Student: The target is the EKC/KEOPS complex subunit BUD32 from leotiomyceta.

Target sequence: MLSYLWRIHSTALTALCYFGYLGYRAFSLLSHLFPLFIGYHPPQPEQPDDLEANHPADDATSTSNCDTYTLQLHPQPDLELLEVGSPAQIYKVDDHIVLKSSLLFEPPGNNTSPHAQLHYATNTLFQSNQLQNERTVLQLLQKQPHPHIIEPIDTFHPEGLYLRKYHPLSEHKIPPQRHRIRWYRDFTDALCHIHKLGIVHADVRIDNVLLDEHDHVILSNFRAARPFGELNLAFPINGPSQTSSDKTDMFALGSLIYQMEHGVKPELSVDVHGTLALPNIHTGRPMLDTIIRDAWIGNYSRTAEMLERIEAIGIIGDDSGHGSLTQSLSIRVLGSRIREWRERREDRFGCVLEGVLSEDQLQGLAERHGLDRHAGLRFAEY

Starting binder: FDKELYDELYNEVADAYSAFKKSSDMSLKLEAFGVRLAYSKFKKAAGDYAPSLAEIFQELNAKQ

In silico complex, binder last:
Amino acid sequence: MLSYLWRIHSTALTALCYFGYLGYRAFSLLSHLFPLFIGYHPPQPEQPDDLEANHPADDATSTSNCDTYTLQLHPQPDLELLEVGSPAQIYKVDDHIVLKSSLLFEPPGNNTSPHAQLHYATNTLFQSNQLQNERTVLQLLQKQPHPHIIEPIDTFHPEGLYLRKYHPLSEHKIPPQRHRIRWYRDFTDALCHIHKLGIVHADVRIDNVLLDEHDHVILSNFRAARPFGELNLAFPINGPSQTSSDKTDMFALGSLIYQMEHGVKPELSVDVHGTLALPNIHTGRPMLDTIIRDAWIGNYSRTAEMLERIEAIGIIGDDSGHGSLTQSLSIRVLGSRIREWRERREDRFGCVLEGVLSEDQLQGLAERHGLDRHAGLRFAEY
Amino acid sequence: FDKELYDELYNEVADAYSAFKKSSDMSLKLEAFGVRLAYSKFKKAAGDYAPSLAEIFQELNAKQ
């Protein structure tokens, strides 16, 4: 019950943000579910000033310019959009393949204000850099694969990342706690793998958990990933470390486990002394309660230690739920399907996606606004 | 050493940090990008005179 309500709420809010123009304050109240959409406004027709009700007070004395430029997405013909709600759009290629792309904005008209031009440039560079960071991480992970991490198929095309299709966790019934503990073990093992590679996921939450055909958990969404040691701008509300580390991911994993067990997000706050106030934990298993608390307070020196504590619960059997052998398609076969799909789109529309900018165009955009093209890129030469 | 430029760019970082602190969860990643953009511009102009981003945050928080 709670998983369906939670999923329906999140999906509906995301869809409304895509197609409607929402009131700023109402959207801000709901932003806790979709933190990357607060700066995004769905496409909207230009409105004449007479629709805004003519007021004598709309004269030049209002120096706070009423320049409410709304970013508009490039329309993409004949695409099935599977997910809106992250800084990316996920399109269906076929039953086995998705394309993950950035948000692609239409440039503003030349007569828009300098603030509107800067807003477009900043968001476009942000989107490009988020996609590039994820691309670099997935290319590293492709060399070091893990059974509980999303499998990239082709990460070299400019339009985005071609990934094996998995199923959102929210499409699945909530299994018994024994099965959920296997999920926590396997997800912790995936985090341990990336932490050994020097990668912090930085966005561990239920919405980034997928399931394969055998109901095994799959870690996804590496757009926020970063090396260890990056300044943690949200400290202390997001964990015990002033820098991004395995402790910040373990903190978020503790919150994920709490949410799976209680059906609600943990209420975390900073008290009057600047100390993080933690909720009571009642999973029905004292060992699991302790694991969540220890992840929140930073008691694990490494992620492997957290993994050992989950394994020590001692009830984890391998129940993948497979009653039949299901053959996964090879990367070679999927790569061929991607090539054919791309060719069909190029033949029909002249491009795979509209509005994909080249590196030269992104550099030019940054230079025109005095922006650093490489700000926020985390893995290139670092 | 151009102190007027230094102070102008330092204040741009301070303004970006203020906007980040006021942002909701949905905008936190974009506002963090804004802080890094402002700091990159400041660091490029100020070179070795620029404090680290952590030092700037400590200075700004101490004024509160």
């Amino acid at each position: 019950m709670l998983s369906y309500l939670w999923r329906i709420h999140s999906t509906a809010l995301t869809a409304l943000c895509y197609f409607g123009y929402l009131g700023y304050r109402a959207f801000s109240l709901l932003s806790h579910l979709f933190p990357l959409f607060i700066g995004y406004h769905p496409p909207q027709p230009e409105q004449p000033d007479d629709l805004e009700a003519n007021h004598p007070a709309d004269d030049a004395t209002s120096t706070s310019n009423c320049d409410t430029y709304t970013l508009q997405l490039h329309p993409q013909p004949d695409l099935e959009l599977l997910e809106v709600g992250s800084p990316a759009q996920i399109y269906k290629v076929d039953d086995h393949i998705v394309l993950k792309s950035s948000l692609l904005f239409e440039p503003p008209g030349n007569n828009t204000s300098p603030h509107a031009q800067l807003h477009y440039a900043t968001n476009t560079l942000f989107q490009s850099n988020q996609l590039q960071n994820e691309r670099t991480v997935l290319q590293l992970l492709q060399k070091q694969p893990h059974p509980h991490i999303i499998e990239p198929i082709d990460t070299f095309h400019p339009e985005g990342l071609y990934l094996r299709k998995y199923h959102p966790l929210s499409e699945h019934k909530i299994p018994p706690q024994r099965h959920r503990i296997r999920w926590y073990r396997d997800f912790t093992d995936a985090l341990c793998h990336i932490h050994k590679l020097g990668i912090v996921h930085a966005d561990v939450r239920i919405d980034n958990v997928l399931l394969d055909e055998h109901d095994h958990v799959i870690l996804s969404n590496f757009r926020a990933a970063r090396p260890f040691g990056e300044l943690n701008l949200a400290f202390p509300i997001n964990g015990p470390s002033q820098t991004s580390s395995d402790k910040t991911d373990m903190f978020a994993l503790g919150s994920l486990i709490y949410q799976m067990e209680h059906g609600v997000k943990p209420e975390l706050s900073v008290d009057v002394h600047g100390t993080l106030a933690l909720p009571n934990i009642h999973t029905g298993r004292p060992m699991l309660d302790t694991i969540i608390r220890d992840a929140w307070i930073g008691n694990y020196s490494r992620t492997a230690e957290m993994l050992e504590r989950i394994e020590a619960i001692g009830i984890i059997g391998d129940d993948s739920g497979h009653g039949s052998l299901t053959q996964s398609l090879s990367i070679r076969v999927l790569g061929s399907r991607i090539r054919e799909w791309r060719e069909r789109r190029e033949d029909r529309f002249g491009c795979v996606l509209e509005g994909v900018l080249s590196e030269d165009q992104l550099q030019g955009l940054a230079e025109r606004h005095g922006l650093d093209r490489h700000a926020g890129l985390r893995f290139a030469e670092y | 050493f151009d102190k007027e430029l230094y102070d102008e760019l330092y204040n741009e970082v301070a303004d970006a940090y203020s906007a980040f602190k006021k942002s909701s969860d949905m905008s936190l990643k974009l506002e963090a990008f804004g802080v890094r953009l402002a700091y990159s511009k400041f660091k490029k102009a100020a070179g070795d005179y620029a404090p680290s981003l952590a030092e700037i945050f400590q200075e700004l928080n101490a004024k509160q």

Tutor: Every structure and outcome here is a computed prediction, with no laboratory measurement behind it.

Student: Would Lys29Glu in the binder count as an affinity-maturing change?

Tutor: Yes, predicted affinity improves. The starting binder has no reliable placement on the target. With the change, Glu29 in helix 2 forms salt bridges with target Arg226 and Arg378 and rests against Phe126 and Ala224. An acid probably suits those arginines better than a positive lysine does. This becomes the working design.

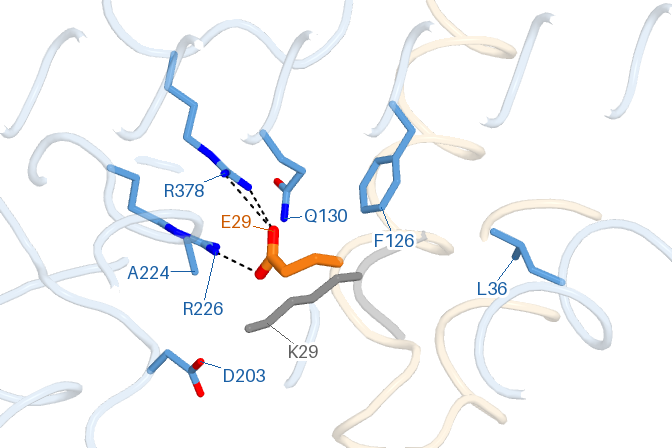
Lys29Glu, with the old side chain gray, the new one orange and target residues, including Phe126, Arg226 and Arg378, blue. Dashes in these pictures mark polar contacts in a single prediction; a bond that most other predictions lack is treated as absent in the text.

Student: Is Glu29Gln a gain or a loss for binding?

Tutor: A large predicted loss. Glutamine is similar in size but cannot form the salt bridges, and the binder's placement becomes uncertain again. The charge seems to anchor this design, so Glu29 stays.

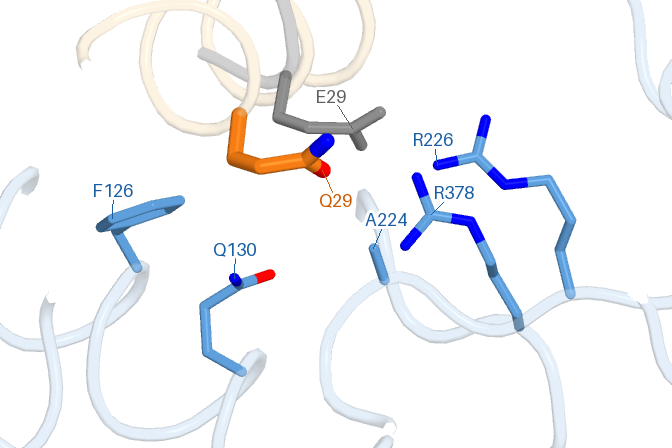
Glu29Gln with target Phe126, Ala224, Arg226 and Arg378.

Student: Is Phe20His an improvement over the working design?

Tutor: No, it is predicted to be a setback. Phe20, in helix 1, lies against target Leu233. Histidine keeps that contact, hydrogen-bonds to the Leu233 backbone and reaches Ala234 as the binder shifts. Despite those additions, this nonpolar patch may prefer the more hydrophobic ring. Phe20 remains.

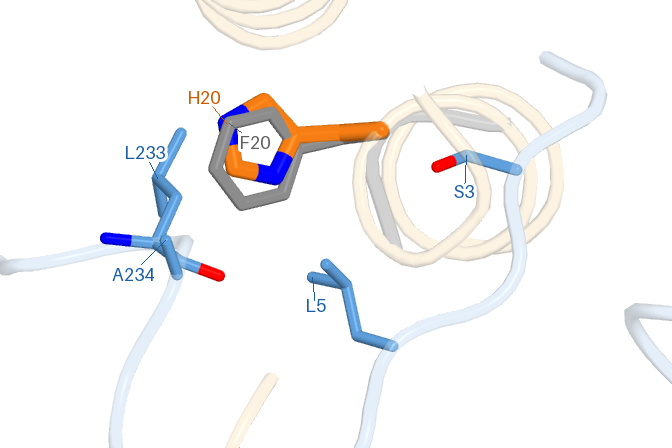
Phe20His near target Leu233 and Ala234, with the old binder laid onto the new pose.

Student: Is Met26Glu harmful or helpful?

Tutor: Helpful, according to the prediction. Neither residue at this binder loop position keeps a consistent contact with the target. The binder moves, but the contacts do not explain the gain. Glu26 joins the working design.

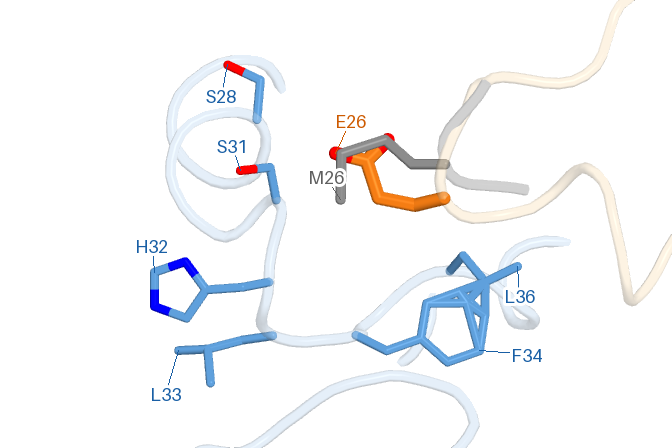
Met26Glu with target Ser31, His32, Leu33 and Phe34.

Student: Does Glu31Leu strengthen binding?

Tutor: No, modelled binding gets much weaker. The pose changes, yet neither side chain at this helix 2 position steadily touches the target, so the cause is unclear. Glu31 is kept.

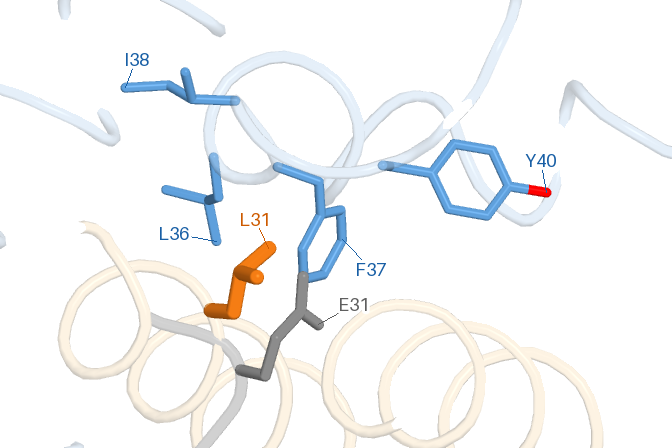
Glu31Leu with target Leu36, Phe37, Ile38 and Tyr40.

Student: Would Asp25Met hurt the binder's grip?

Tutor: No, binding is expected to hold steady. Asp25, in the binder's loop, forms a salt bridge with target Lys265, whereas methionine finds no lasting partner. The binder repositions and its Arg36 meets target Glu230, which may offset the loss. The working design keeps Asp25.

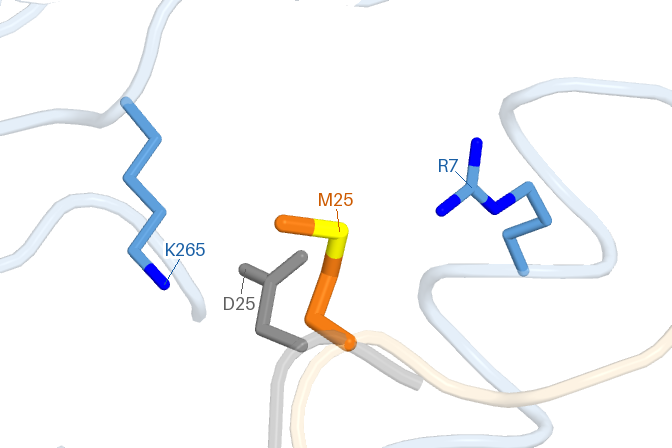
Asp25Met with target Arg7 and Lys265.

Student: Would Gly34Lys mature the affinity?

Tutor: Yes, computed affinity rises. Gly34, in helix 2, has no stable contact, while lysine reaches target Thr122 in an adjusted pose. The added packing may help, as may replacing glycine with a residue that favors a helix. Lys34 is carried forward.

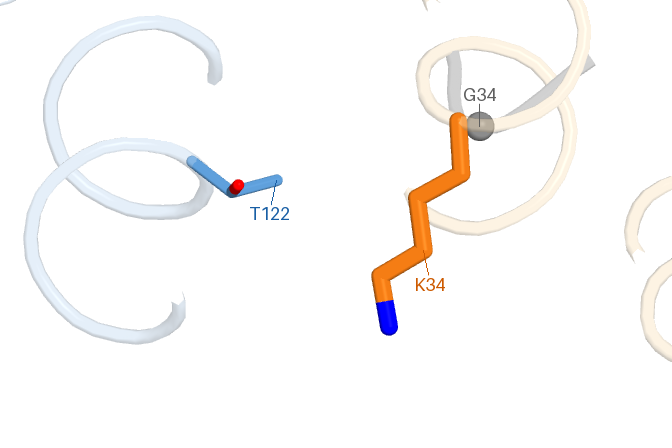
Gly34Lys with target Thr122.

Student: In your view, is Leu30Glu a gain or a loss?

Tutor: Seemingly a loss, as modelled. Leu30, in helix 2, sits against target Asn123 and Phe126. With glutamate the binder shifts, and of those two only Phe126 stays in contact. A charged group is probably a poorer neighbor for that aromatic ring, and Leu30 stays.

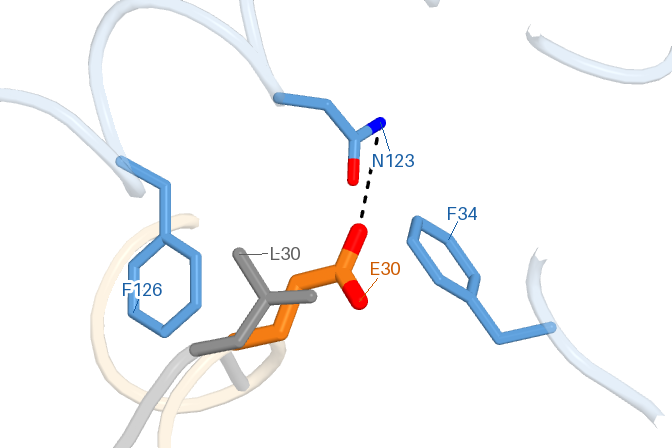
Leu30Glu with target Phe34, Asn123 and Phe126.

Student: Does Ala54Gln improve on the working design?

Tutor: No, it is predicted to be on par. Both residues touch target Leu231 from helix 3, although the pose moves. The longer side chain finds no further partner, and Ala54 is retained.

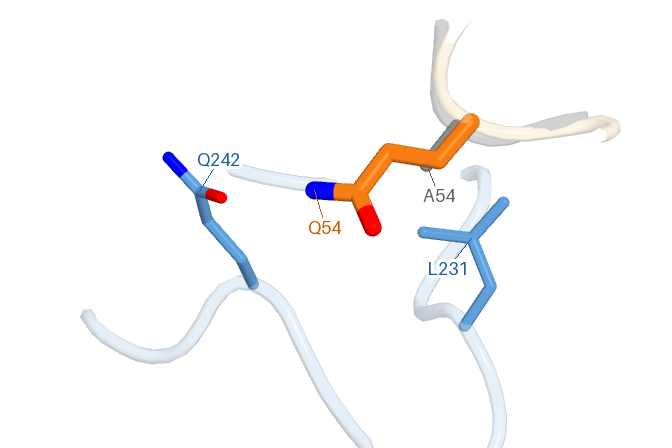
Ala54Gln with target Leu231 and Gln242.

Student: Does Ser40Ala help or harm?

Tutor: Apparently neither, in the prediction. Ser40, in helix 2, touches target Asp372 and hydrogen-bonds to it. Alanine keeps only the packing as the binder resettles, which suggests that the hydrogen bond contributes little. Ser40 stays.

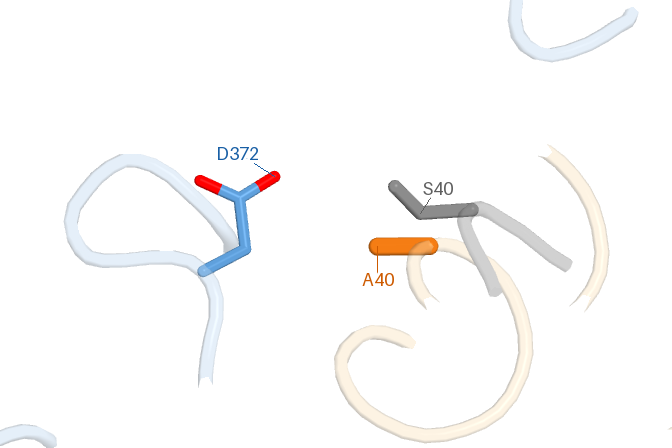
Ser40Ala with target Asp372.

Student: Does Phe57Val make binding stronger?

Tutor: Yes, predicted binding strengthens. Phe57, in helix 3, contacts target Leu231 and Leu233, while valine touches only Leu231. In the new pose, binder Tyr17 meets Leu233, although binder Arg36 also comes close to the similarly charged target Arg378. The smaller hydrophobic residue may let the helices sit better against this loop. Val57 enters the working design.

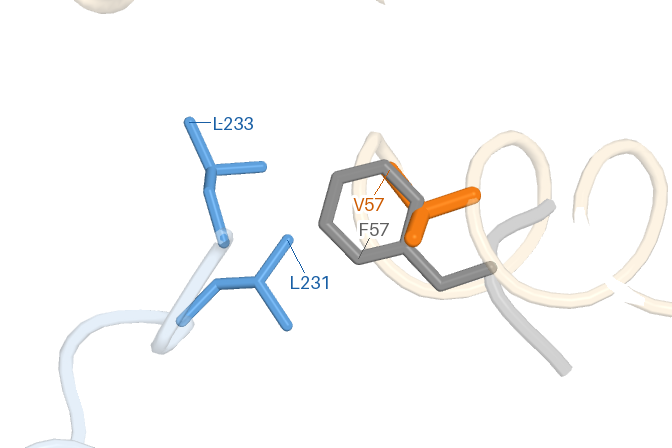
Phe57Val with target Leu231 and Leu233.

Student: Would Leu37Lys loosen the grip on the target?

Tutor: Yes, it is expected to weaken binding greatly. Leu37, in helix 2, rests on target Leu371. Lysine keeps that contact and hydrogen-bonds to target Thr122, but the binder moves and its Ser40 leaves target Asp372. Binder Tyr17 and Arg36 gain hydrogen bonds to the target backbone at Leu233 and Leu231, and binder Asp25 pairs with target Lys265. The cost of placing a charge against leucine may outweigh all these new bonds. Leu37 remains.

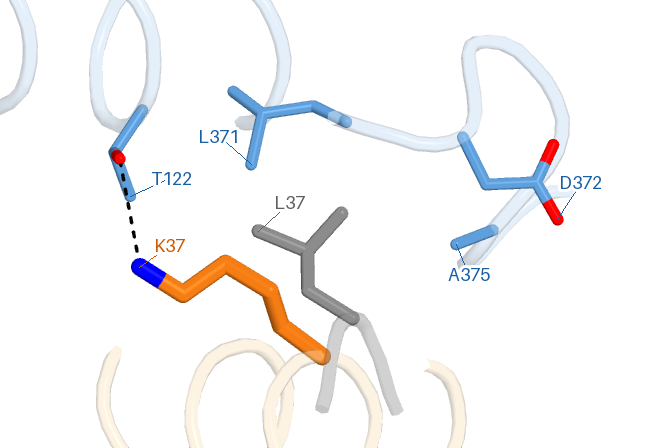
Leu37Lys with target Thr122, Leu371, Asp372 and Ala375.

Student: Is Leu30Tyr better than the working design?

Tutor: No, the two are level in the prediction. At this step Leu30 touches only target Phe126. Tyrosine, in a shifted pose, also reaches Thr122 and Asn123 and hydrogen-bonds to the latter. Taken with the glutamate result, this suggests that an uncharged surface against Phe126 is sufficient. Leu30 is kept.

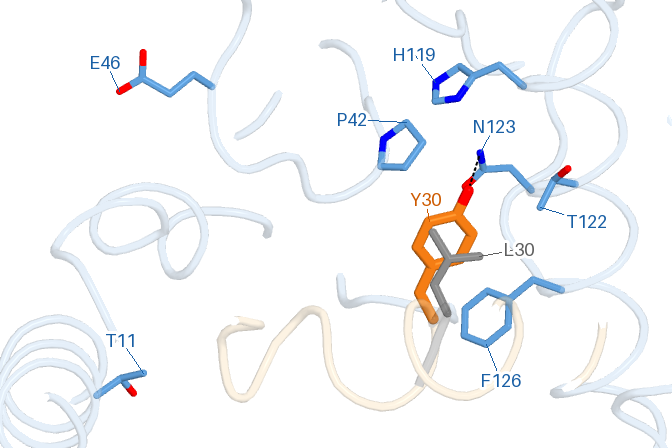
Leu30Tyr with target His119, Thr122, Asn123 and Phe126.

Student: Is Glu29Gln harmful or helpful in the present working design?

Tutor: Neither, the prediction suggests. Glutamine stays against target Phe126 but gives up the salt bridges to Arg226 and Arg378. The binder's Arg36 also moves away from target Arg378, possibly easing repulsion. The same change is very costly in the earlier design, so the changes adopted since may together reduce reliance on this charge. Glu29 stays.

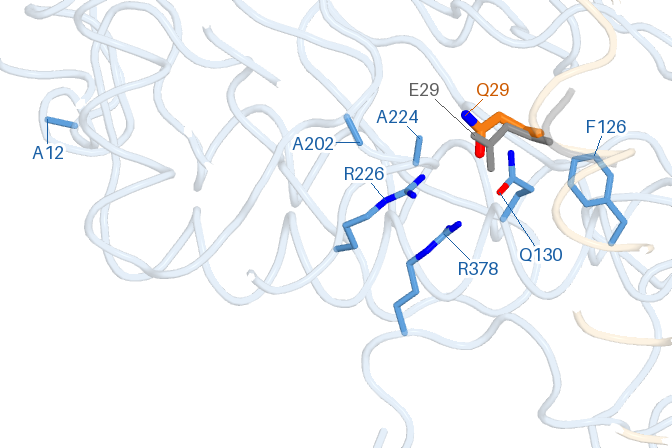
Glu29Gln with target Phe126, Gln130, Arg226 and Arg378.

Student: Does Leu28Glu strengthen binding?

Tutor: No, computed binding stays about the same. Leu28, in helix 2, lies against target Leu13, while glutamate only grazes target Ala234. The pose shifts, again separating binder Arg36 from target Arg378, which might balance the lost packing. Leu28 is retained.

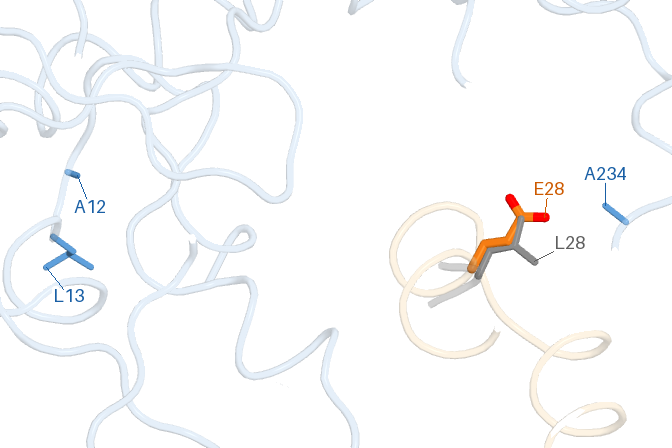
Leu28Glu with target Ala12, Leu13 and Ala234.

Student: Which design ranks best overall?

Tutor: The one carrying Met26Glu/Lys29Glu/Gly34Lys/Phe57Val. It is predicted to bind far better than the start, with a confidently modelled interface.

Its sequence: FDKELYDELYNEVADAYSAFKKSSDESLELEAFKVRLAYSKFKKAAGDYAPSLAEIVQELNAKQ

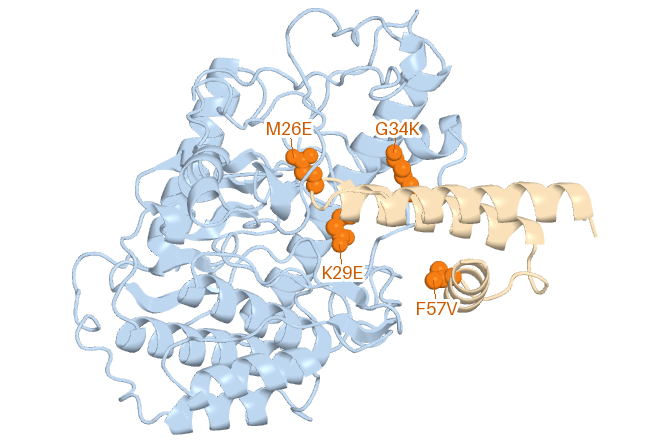
The final complex, with the target pale blue, the binder pale orange and the side chains that differ from the start as orange spheres.

Student: What does this target want from a binder?

Tutor: The predictions favor largely hydrophobic packing, with helix 2 at its center. Binder Phe33 lies against target Thr122, Leu125, Phe126 and Ala375. Around it, they favor leucine or tyrosine at binder position 30, lysine over glycine at 34, and leucine at 37. The target's Leu231 to Ala234 loop is covered by binder Tyr17, Phe20, Val35, Leu53, Ala54 and Val57, with valine preferred to phenylalanine at 57.

Among the binder's charges, Glu29 pairs with target Arg226 and Arg378, though glutamine does as well in the best design, and Arg36 pairs with target Glu230. Glutamate is also favored at binder positions 26 and 31, for reasons the contacts leave open.

The predictions argue against histidine at 20, lysine at 29 or 37, glutamate at 30 and leucine at 31. In particular, they do not reward giving up a hydrophobic side chain at 20 or 37 for extra hydrogen bonds.